Q: The target is a ClbS/DfsB family four-helix bundle protein from a Chloroflexia bacterium.

Its sequence: MTERNPTTADLVHVIEQERAAWHDLIAEVGEARMEEPGPMGEWTFKDLAAHLTGWRSRSLDRLEAEAGGEPEPAPPWPPELHDDDPINDWIREQNRHRPAGDVLADADATFDRLRRAVEALPEEAVWSPDHFPWTEGAAIGQAIVDRTFFGHFHEEHEPAVRAWLSSVNHPG

The starting minibinder, 73 residues long: MEELRELYERYLEEVETSDPGDALLAFVAFLNEAEELLRRKGKAPDPEAIAQYKRYRKEISKLINEILKRRRQ

Structure prediction before any mutation:
């Protein structure tokens, strides 16, 4: 009798749950507040969505290249940017004049890209801790859950978003 | 936060005693339930509870990583 190993379907289920939760958060924020400062100081919810999309797209470019048998692509930001703060500023600036609806549509599309990318990889590639050097010893399936995609948002950003929502709904 | 500690202890035991696929799903369940506790409607998140969550998250994450490494042998 073989052990039950994690599958691509397990990860797809998580992706679908996370997308549903993201849609619920967007509804809670409301269209009128998308460009209000607050969730992280000067950052608007639109800025946060652009931020998540930029970093998620970097990871997706890597996953899609692996699935297609292509070399790891260069990051989209200028090669002289090496630190998170300058990269985050660059991402924010690229999206500064874009309508919130377009930025949110891009963010939503990353969930479809992620599902397709993980479905295109062999399950061994998804769940092997050694497969992707850039995940530093974690399987990409685990890293998606607890680091780069979903973990980063839940650990580093969601508490601030929830504090901001509480403050705008209960001013005082 | 006592509720968060109790949740962590329950899921830690479940992860430790499950097959790798079920352990992964238990980890996801822990994250979802813990985040629900932190997202209590109408309240700003408690910074000490957030720090506690981050620590527990790291502990279970390390265990999942070790479980996935062992299954390759």
């Amino acid at each position: 009798m073989t052990e039950r190993n994690p599958t691509t379907a397990d990860l797809v289920h998580v992706i679908e749950q996370e997308r549903a939760a993201w849609h619920d958060l967007i509804a809670e924020v409301g269209e009128a507040r998308m460009e209000e400062p607050g969730p992280m100081g000067e950052w608007t919810f639109k800025d946060l969505a652009a931020h998540l999309t930029g970093w998620r797209s970097r990871s997706l470019d890597r996953l899609e290249a692996e699935a297609g048998g292509e070399p790891e692509p260069a990051p989209p930001w200028p090669p002289e940017l090496h630190d998170d703060d300058p990269i985050n500023d660059w991402i924010r600036e690229q999206n500064r004049h874009r309508p919130a609806g377009d930025v949110l549509a891009d963010a939503d599309a990353t969930f479809d890209r992620l599902r397709r990318a993980v479905e295109a990889l062999p399950e061994e590639a998804v769940w092997s801790p050694d497969h992707f050097p850039w995940t530093e010893g974690a399987a990409i399936g685990q890293a998606i859950v607890d680091r780069t995609f979903f973990g980063h948002f839940h650990e580093e950003h969601e508490p601030a978003v929830r504090a901001w929502l509480s403050s705008v709904n209960h001013p005082g | 936060m006592e509720e968060l500690r109790e949740l962590y202890e329950r899921y830690l035991e479940e992860v430790e005693t499950s097959d790798p696929g079920d352990a992964l799903l238990a980890f996801v369940a822990f994250l979802n339930e813990a985040e629900e506790l932190l997202r209590r409607k109408g309240k700003a998140p408690d910074p000490e509870a957030i720090a506690q969550y981050k620590r527990y998250r790291k502990e279970i994450s390390k265990l999942i990583n070790e479980i996935l490494k062992r299954r390759r042998q």

Where does the binder sit?

A: Its second and third helices meet the target's N-terminal loop around R4, nonpolar side chains such as V14, W127 and V145, and an acid-rich stretch from D146 to E158. All structures and binding outcomes here are predicted, not measured. Each trial ranks a variant against the baseline, the best design so far.

Q: What do P20→V and A44→G do to binding?

A: They greatly weaken predicted binding. Binder P20 rests against target E3, while loop residue A44 grazes target S166. The variant has no reliable pose; both swaps may add unhelpful backbone flexibility.

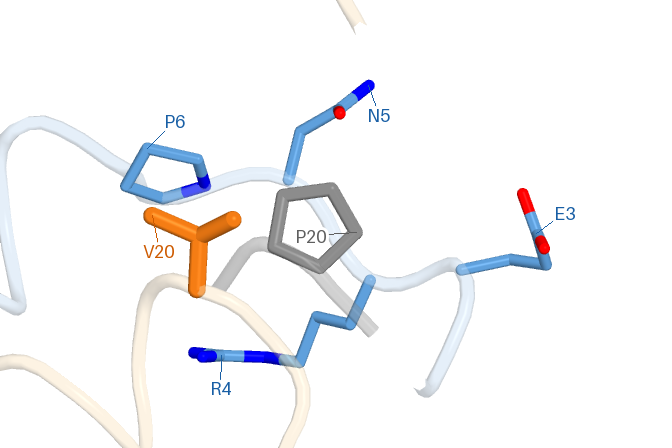
P20→V near target E3, R4, N5 and P6, with the old side chain gray, the new one orange and target residues blue. Only one of the repeated predictions is pictured each time, with dashes for its possible hydrogen bonds; the description keeps to bonds found in a majority of the models.

Q: Weaker or stronger: the binder with L31→Y and E35→R?

A: Much stronger in the prediction, making this the baseline. In helix 2, L31 hardly reaches target V145, whereas Y31 lies against target V145 and H154 and hydrogen-bonds to E18. Binder E35 sits beside the like-charged target E158; R35 forms a salt bridge with it and a hydrogen bond to target H154. Fuller packing and matched charges may both contribute.

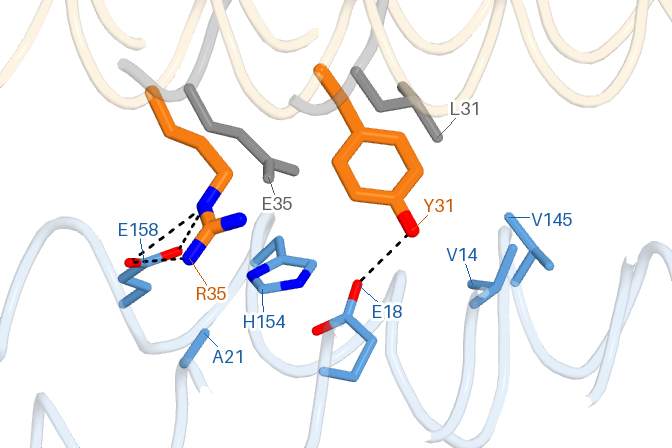
L31→Y and E35→R with target E18, V145, H154 and E158.

Q: Is the variant with V28→M and P45→F likely to gain or lose affinity?

A: Likely to lose a great deal. Binder V28 meets target V14, and binder P45 meets target A163. Larger side chains may not fit there, but no dependable pose emerges to show it.

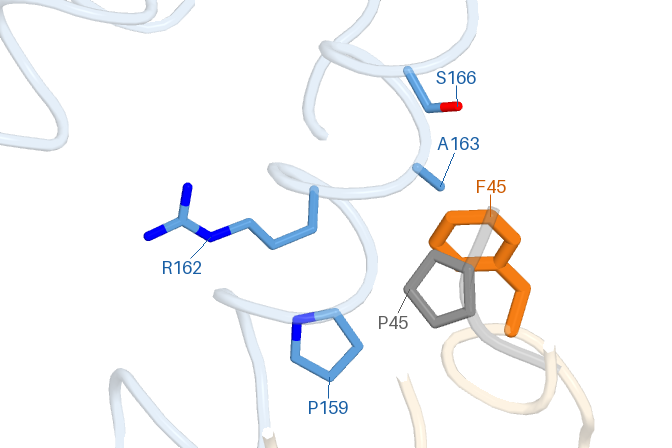
P45→F beside target P159, R162, A163 and S166.

Q: What do L24→S and A44→L do to binding?

A: Modelled binding weakens sharply. Binder S24 keeps leucine's contact with target W127 and adds a hydrogen bond to Q142. Binder L44 extends beyond target A163 to P159 and R162. Elsewhere, binder Y31 leaves target V145, and binder R35 loses its hydrogen bond, losses that perhaps outweigh the gains.

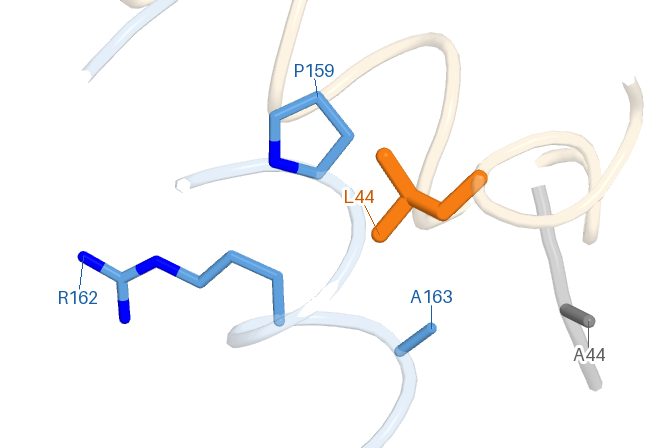
A44→L near target P159, R162 and A163, with the old binder laid onto the new pose.

Q: Weaker or stronger with Y31→F and S61→L?

A: Far weaker, as computed, with no trustworthy placement. Both swaps remove a hydroxyl: binder Y31's hydrogen-bonds to target E18, and binder S61's, in helix 3, to target D146. Leaving either acid without its partner could matter.

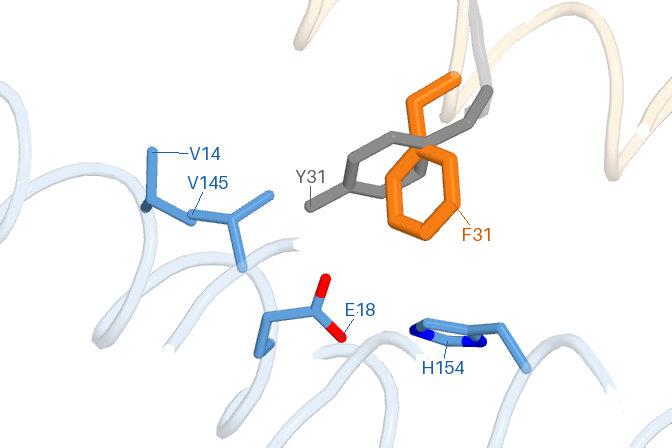
Y31→F among target V14, E18, V145 and H154.

Q: Would D19→N with R57→S gain or lose affinity?

A: A large loss is expected. Binder N19 stays against target E3 and R4 and removes a repulsion with E3, but lacks aspartate's hydrogen bond to the R4 backbone. Binder S57 touches target E155 but loses arginine's bond to the V145 backbone. Those backbone anchors may be worth more than the charge relief.

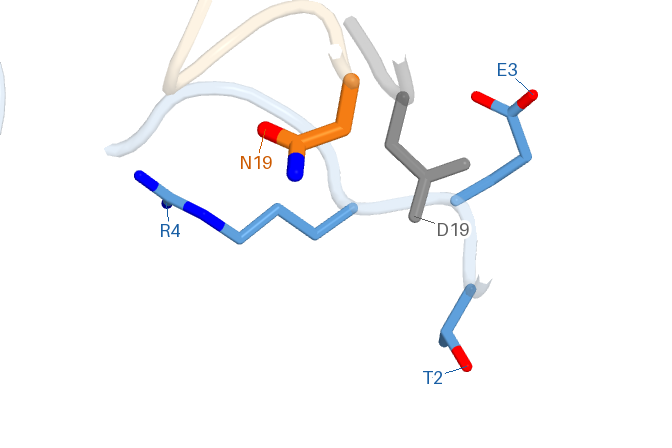
D19→N alongside target T2, E3 and R4.

Q: How do D22→I and I64→Q affect binding?

A: Predicted binding drops steeply, and the pose is uncertain. Isoleucine cannot keep binder D22's salt bridge to target R4, and glutamine puts a polar group where binder I64 leans on target Q142. Either could be responsible.

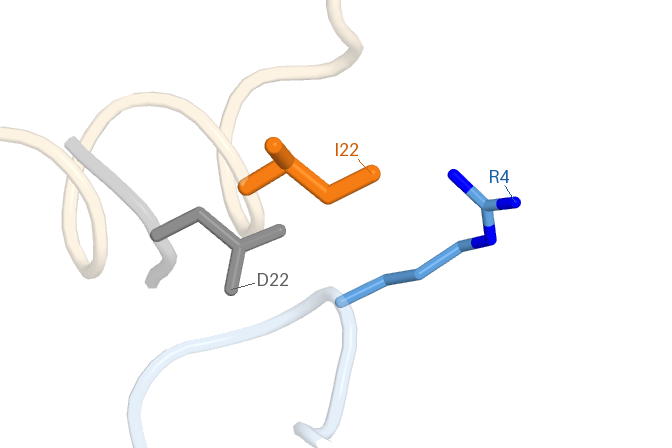
D22→I next to target R4.

Q: Weaker or stronger: the binder with A44→M and K69→R?

A: Stronger, by prediction, so both swaps join the baseline. Binder M44 trades alanine's contact with target A163 for P159 and R162. Binder R69 touches target P129, as lysine does, and adds a salt bridge to D130 and a hydrogen bond to the G137 backbone. Arginine's broad charged tip plausibly suits two partners, though methionine may share the credit.

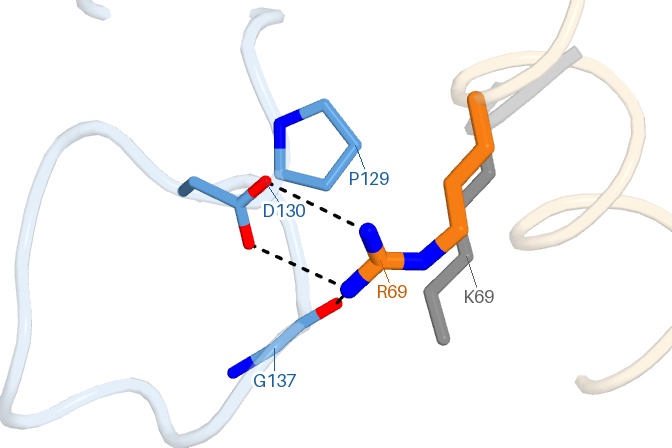
K69→R with target P129, D130 and G137.

Q: Is affinity likely to rise or fall with K54→M and L68→I?

A: Likely to fall a long way. Binder K54 lies along target E155 and pairs with E156, a salt bridge methionine cannot make. Binder L68 nestles against target P6 and Q142, where different branching might fit poorly. Without a credible pose, both explanations are tentative.

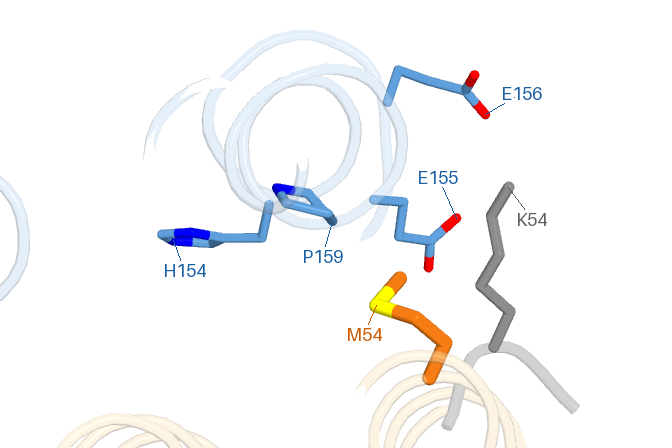
K54→M near target H154, E155, E156 and P159.

Q: What do D22→E and R72→G do to binding?

A: They weaken it in the model. Binder E22 preserves the salt bridge to target R4, while binder G72 gives up only faint contact with target S128 and P129. The contacts don't explain the loss; glycine may loosen the helix end.

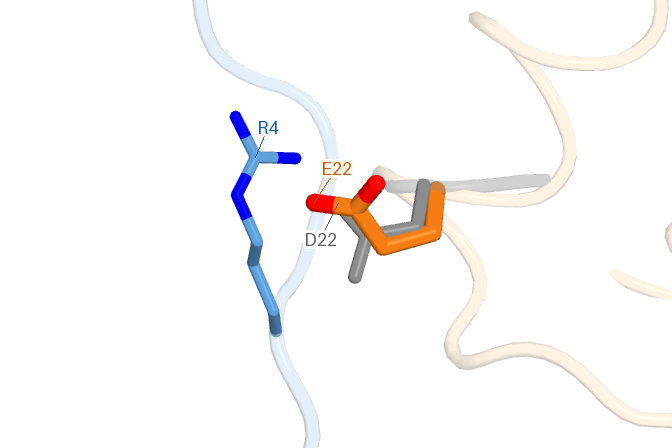
D22→E beside target R4.

Q: Weaker or stronger with V28→I and R35→Y?

A: Much weaker, the prediction says. Binder I28 keeps target V14 and adds V145. Binder Y35 rests on target H154 and E158 and bonds to the H154 backbone, but arginine's salt bridge to E158 is gone. Charge probably matters here, although extra bulk at binder position 28 may also hurt.

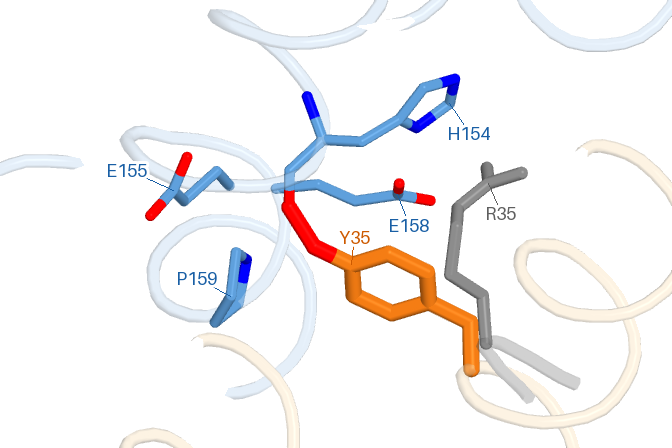
R35→Y with target H154, E155, E158 and P159.

Q: Should R71→A with R72→S gain or lose affinity?

A: It is expected to gain, and becomes the baseline. At the end of helix 3, R71 contacts target N5 and bonds to the W127 backbone; binder A71 merely brushes N5. Binder position 72 stays peripheral. Elsewhere, binder R57 gains a hydrogen bond to target H154, while binder Y31 loses its bond to target E18. These shifts offer no clear explanation.

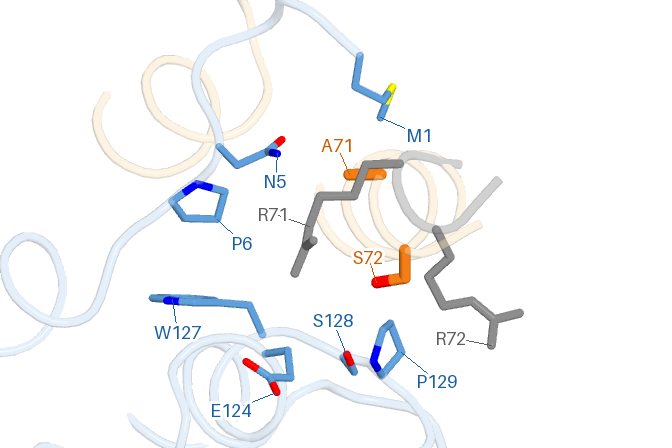
R71→A and R72→S near target N5, W127, S128 and P129.

Q: What happens to binding with L24→E and L25→Y?

A: Computed binding is far weaker, with no settled pose. Binder L24 lies against target W127, and binder L25 against target D10. Burying a charge beside tryptophan could be costly, and tyrosine may crowd its neighbours.

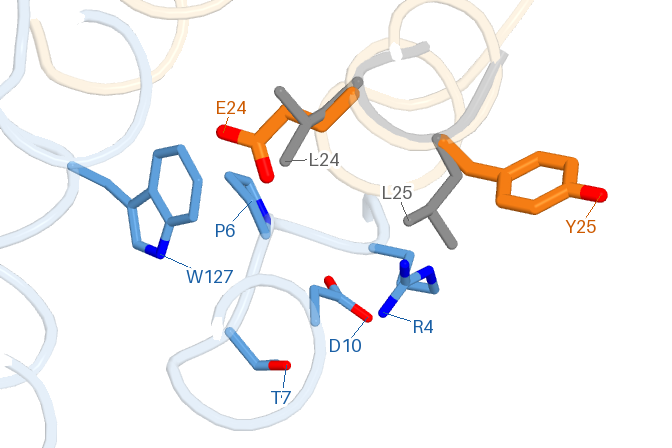
L24→E and L25→Y near target P6, D10 and W127, with the variant laid onto the earlier design's pose.

Q: Weaker or stronger: the binder with L24→V and F27→W?

A: Neither; predicted binding is about level, and the baseline stays. Binder V24 keeps target W127 and adds P6. Binder F27 covers target V145 and D146, while its replacement covers target W127, Q142 and V145. Binder R57 loses hydrogen bonds, possibly offsetting the new packing.

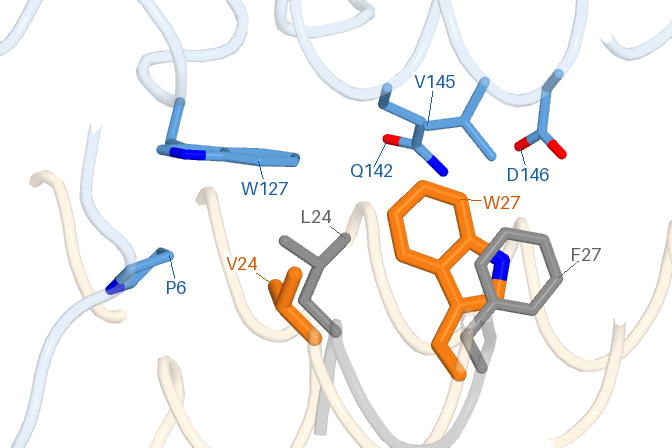
L24→V and F27→W among target P6, W127, Q142, V145 and D146.

Q: Is the variant with P20→D and D22→Q likely to gain or lose affinity?

A: Likely to lose heavily. Binder position 20 shifts from target E3 to P6, and binder Q22 has no lasting contact. Binder D19 takes over the salt bridge to target R4, but it and binder G21 lose their bonds to that residue's backbone. A substitute charge pair apparently cannot replace the whole arrangement.

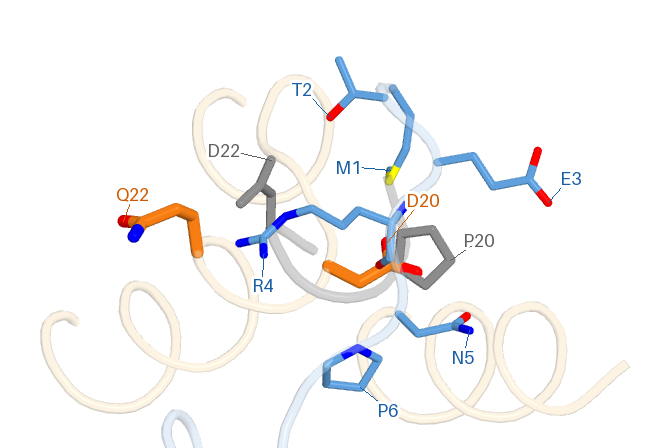
P20→D and D22→Q along target E3, R4, N5 and P6.

Q: What do F27→N and A71→N do to binding?

A: Nothing notable; modelled binding holds, and neither swap is kept. Binder N27 exchanges packing against target V145 and D146 for a hydrogen bond to D146, and binder N71 now bonds to target N5. Binder R57 again loses hydrogen bonds, so the changes may cancel.

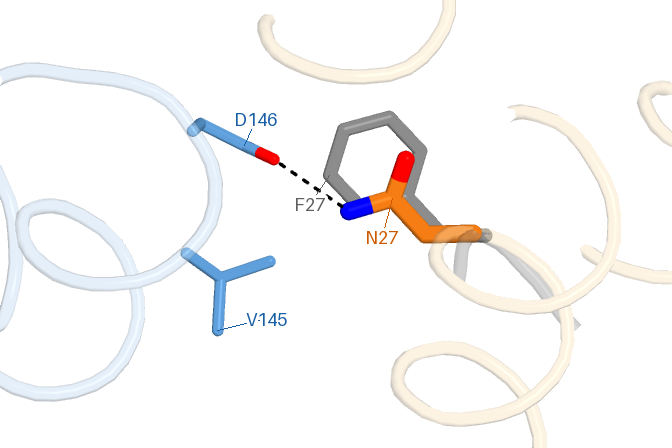
F27→N beside target V145 and D146.

Q: Which variant ranks highest overall?

A: The one carrying L31→Y, E35→R, A44→M, K69→R, R71→A and R72→S. Its predicted binding is far better than the start's, and its interface is modelled with confidence.

Its sequence: MEELRELYERYLEEVETSDPGDALLAFVAFYNEARELLRRKGKMPDPEAIAQYKRYRKEISKLINEILRRASQ

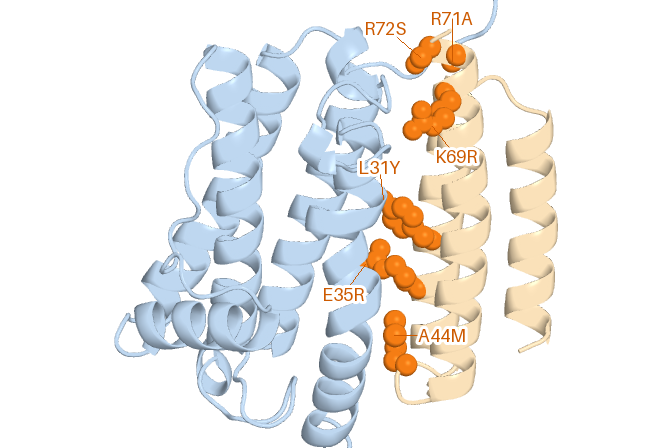
The whole final complex, with the target pale blue, the binder pale orange and side chains that differ from the start as orange spheres.

Q: What does this target want from a binder?

A: The predictions favor positive side chains facing its acids: binder R35 at target E158, K54 at target E156, R57 at target D146 and E155, and R69 at target D130. They also favor holding target R4 through binder D19, G21 and an acidic D22, with binder S61 offering a hydroxyl to target Q142 and D146.

For packing, the preferred binder has a nonpolar residue at 24, compact valine at 28, tyrosine at 31 and methionine at 44. Position 27 appears tolerant, and small residues suffice at 71 and 72.

The models argue against an acid facing target E158, and against polar residues at binder position 24, added bulk at 28 or broken salt bridges. Because every trial pairs two swaps, each single-position preference remains an inference.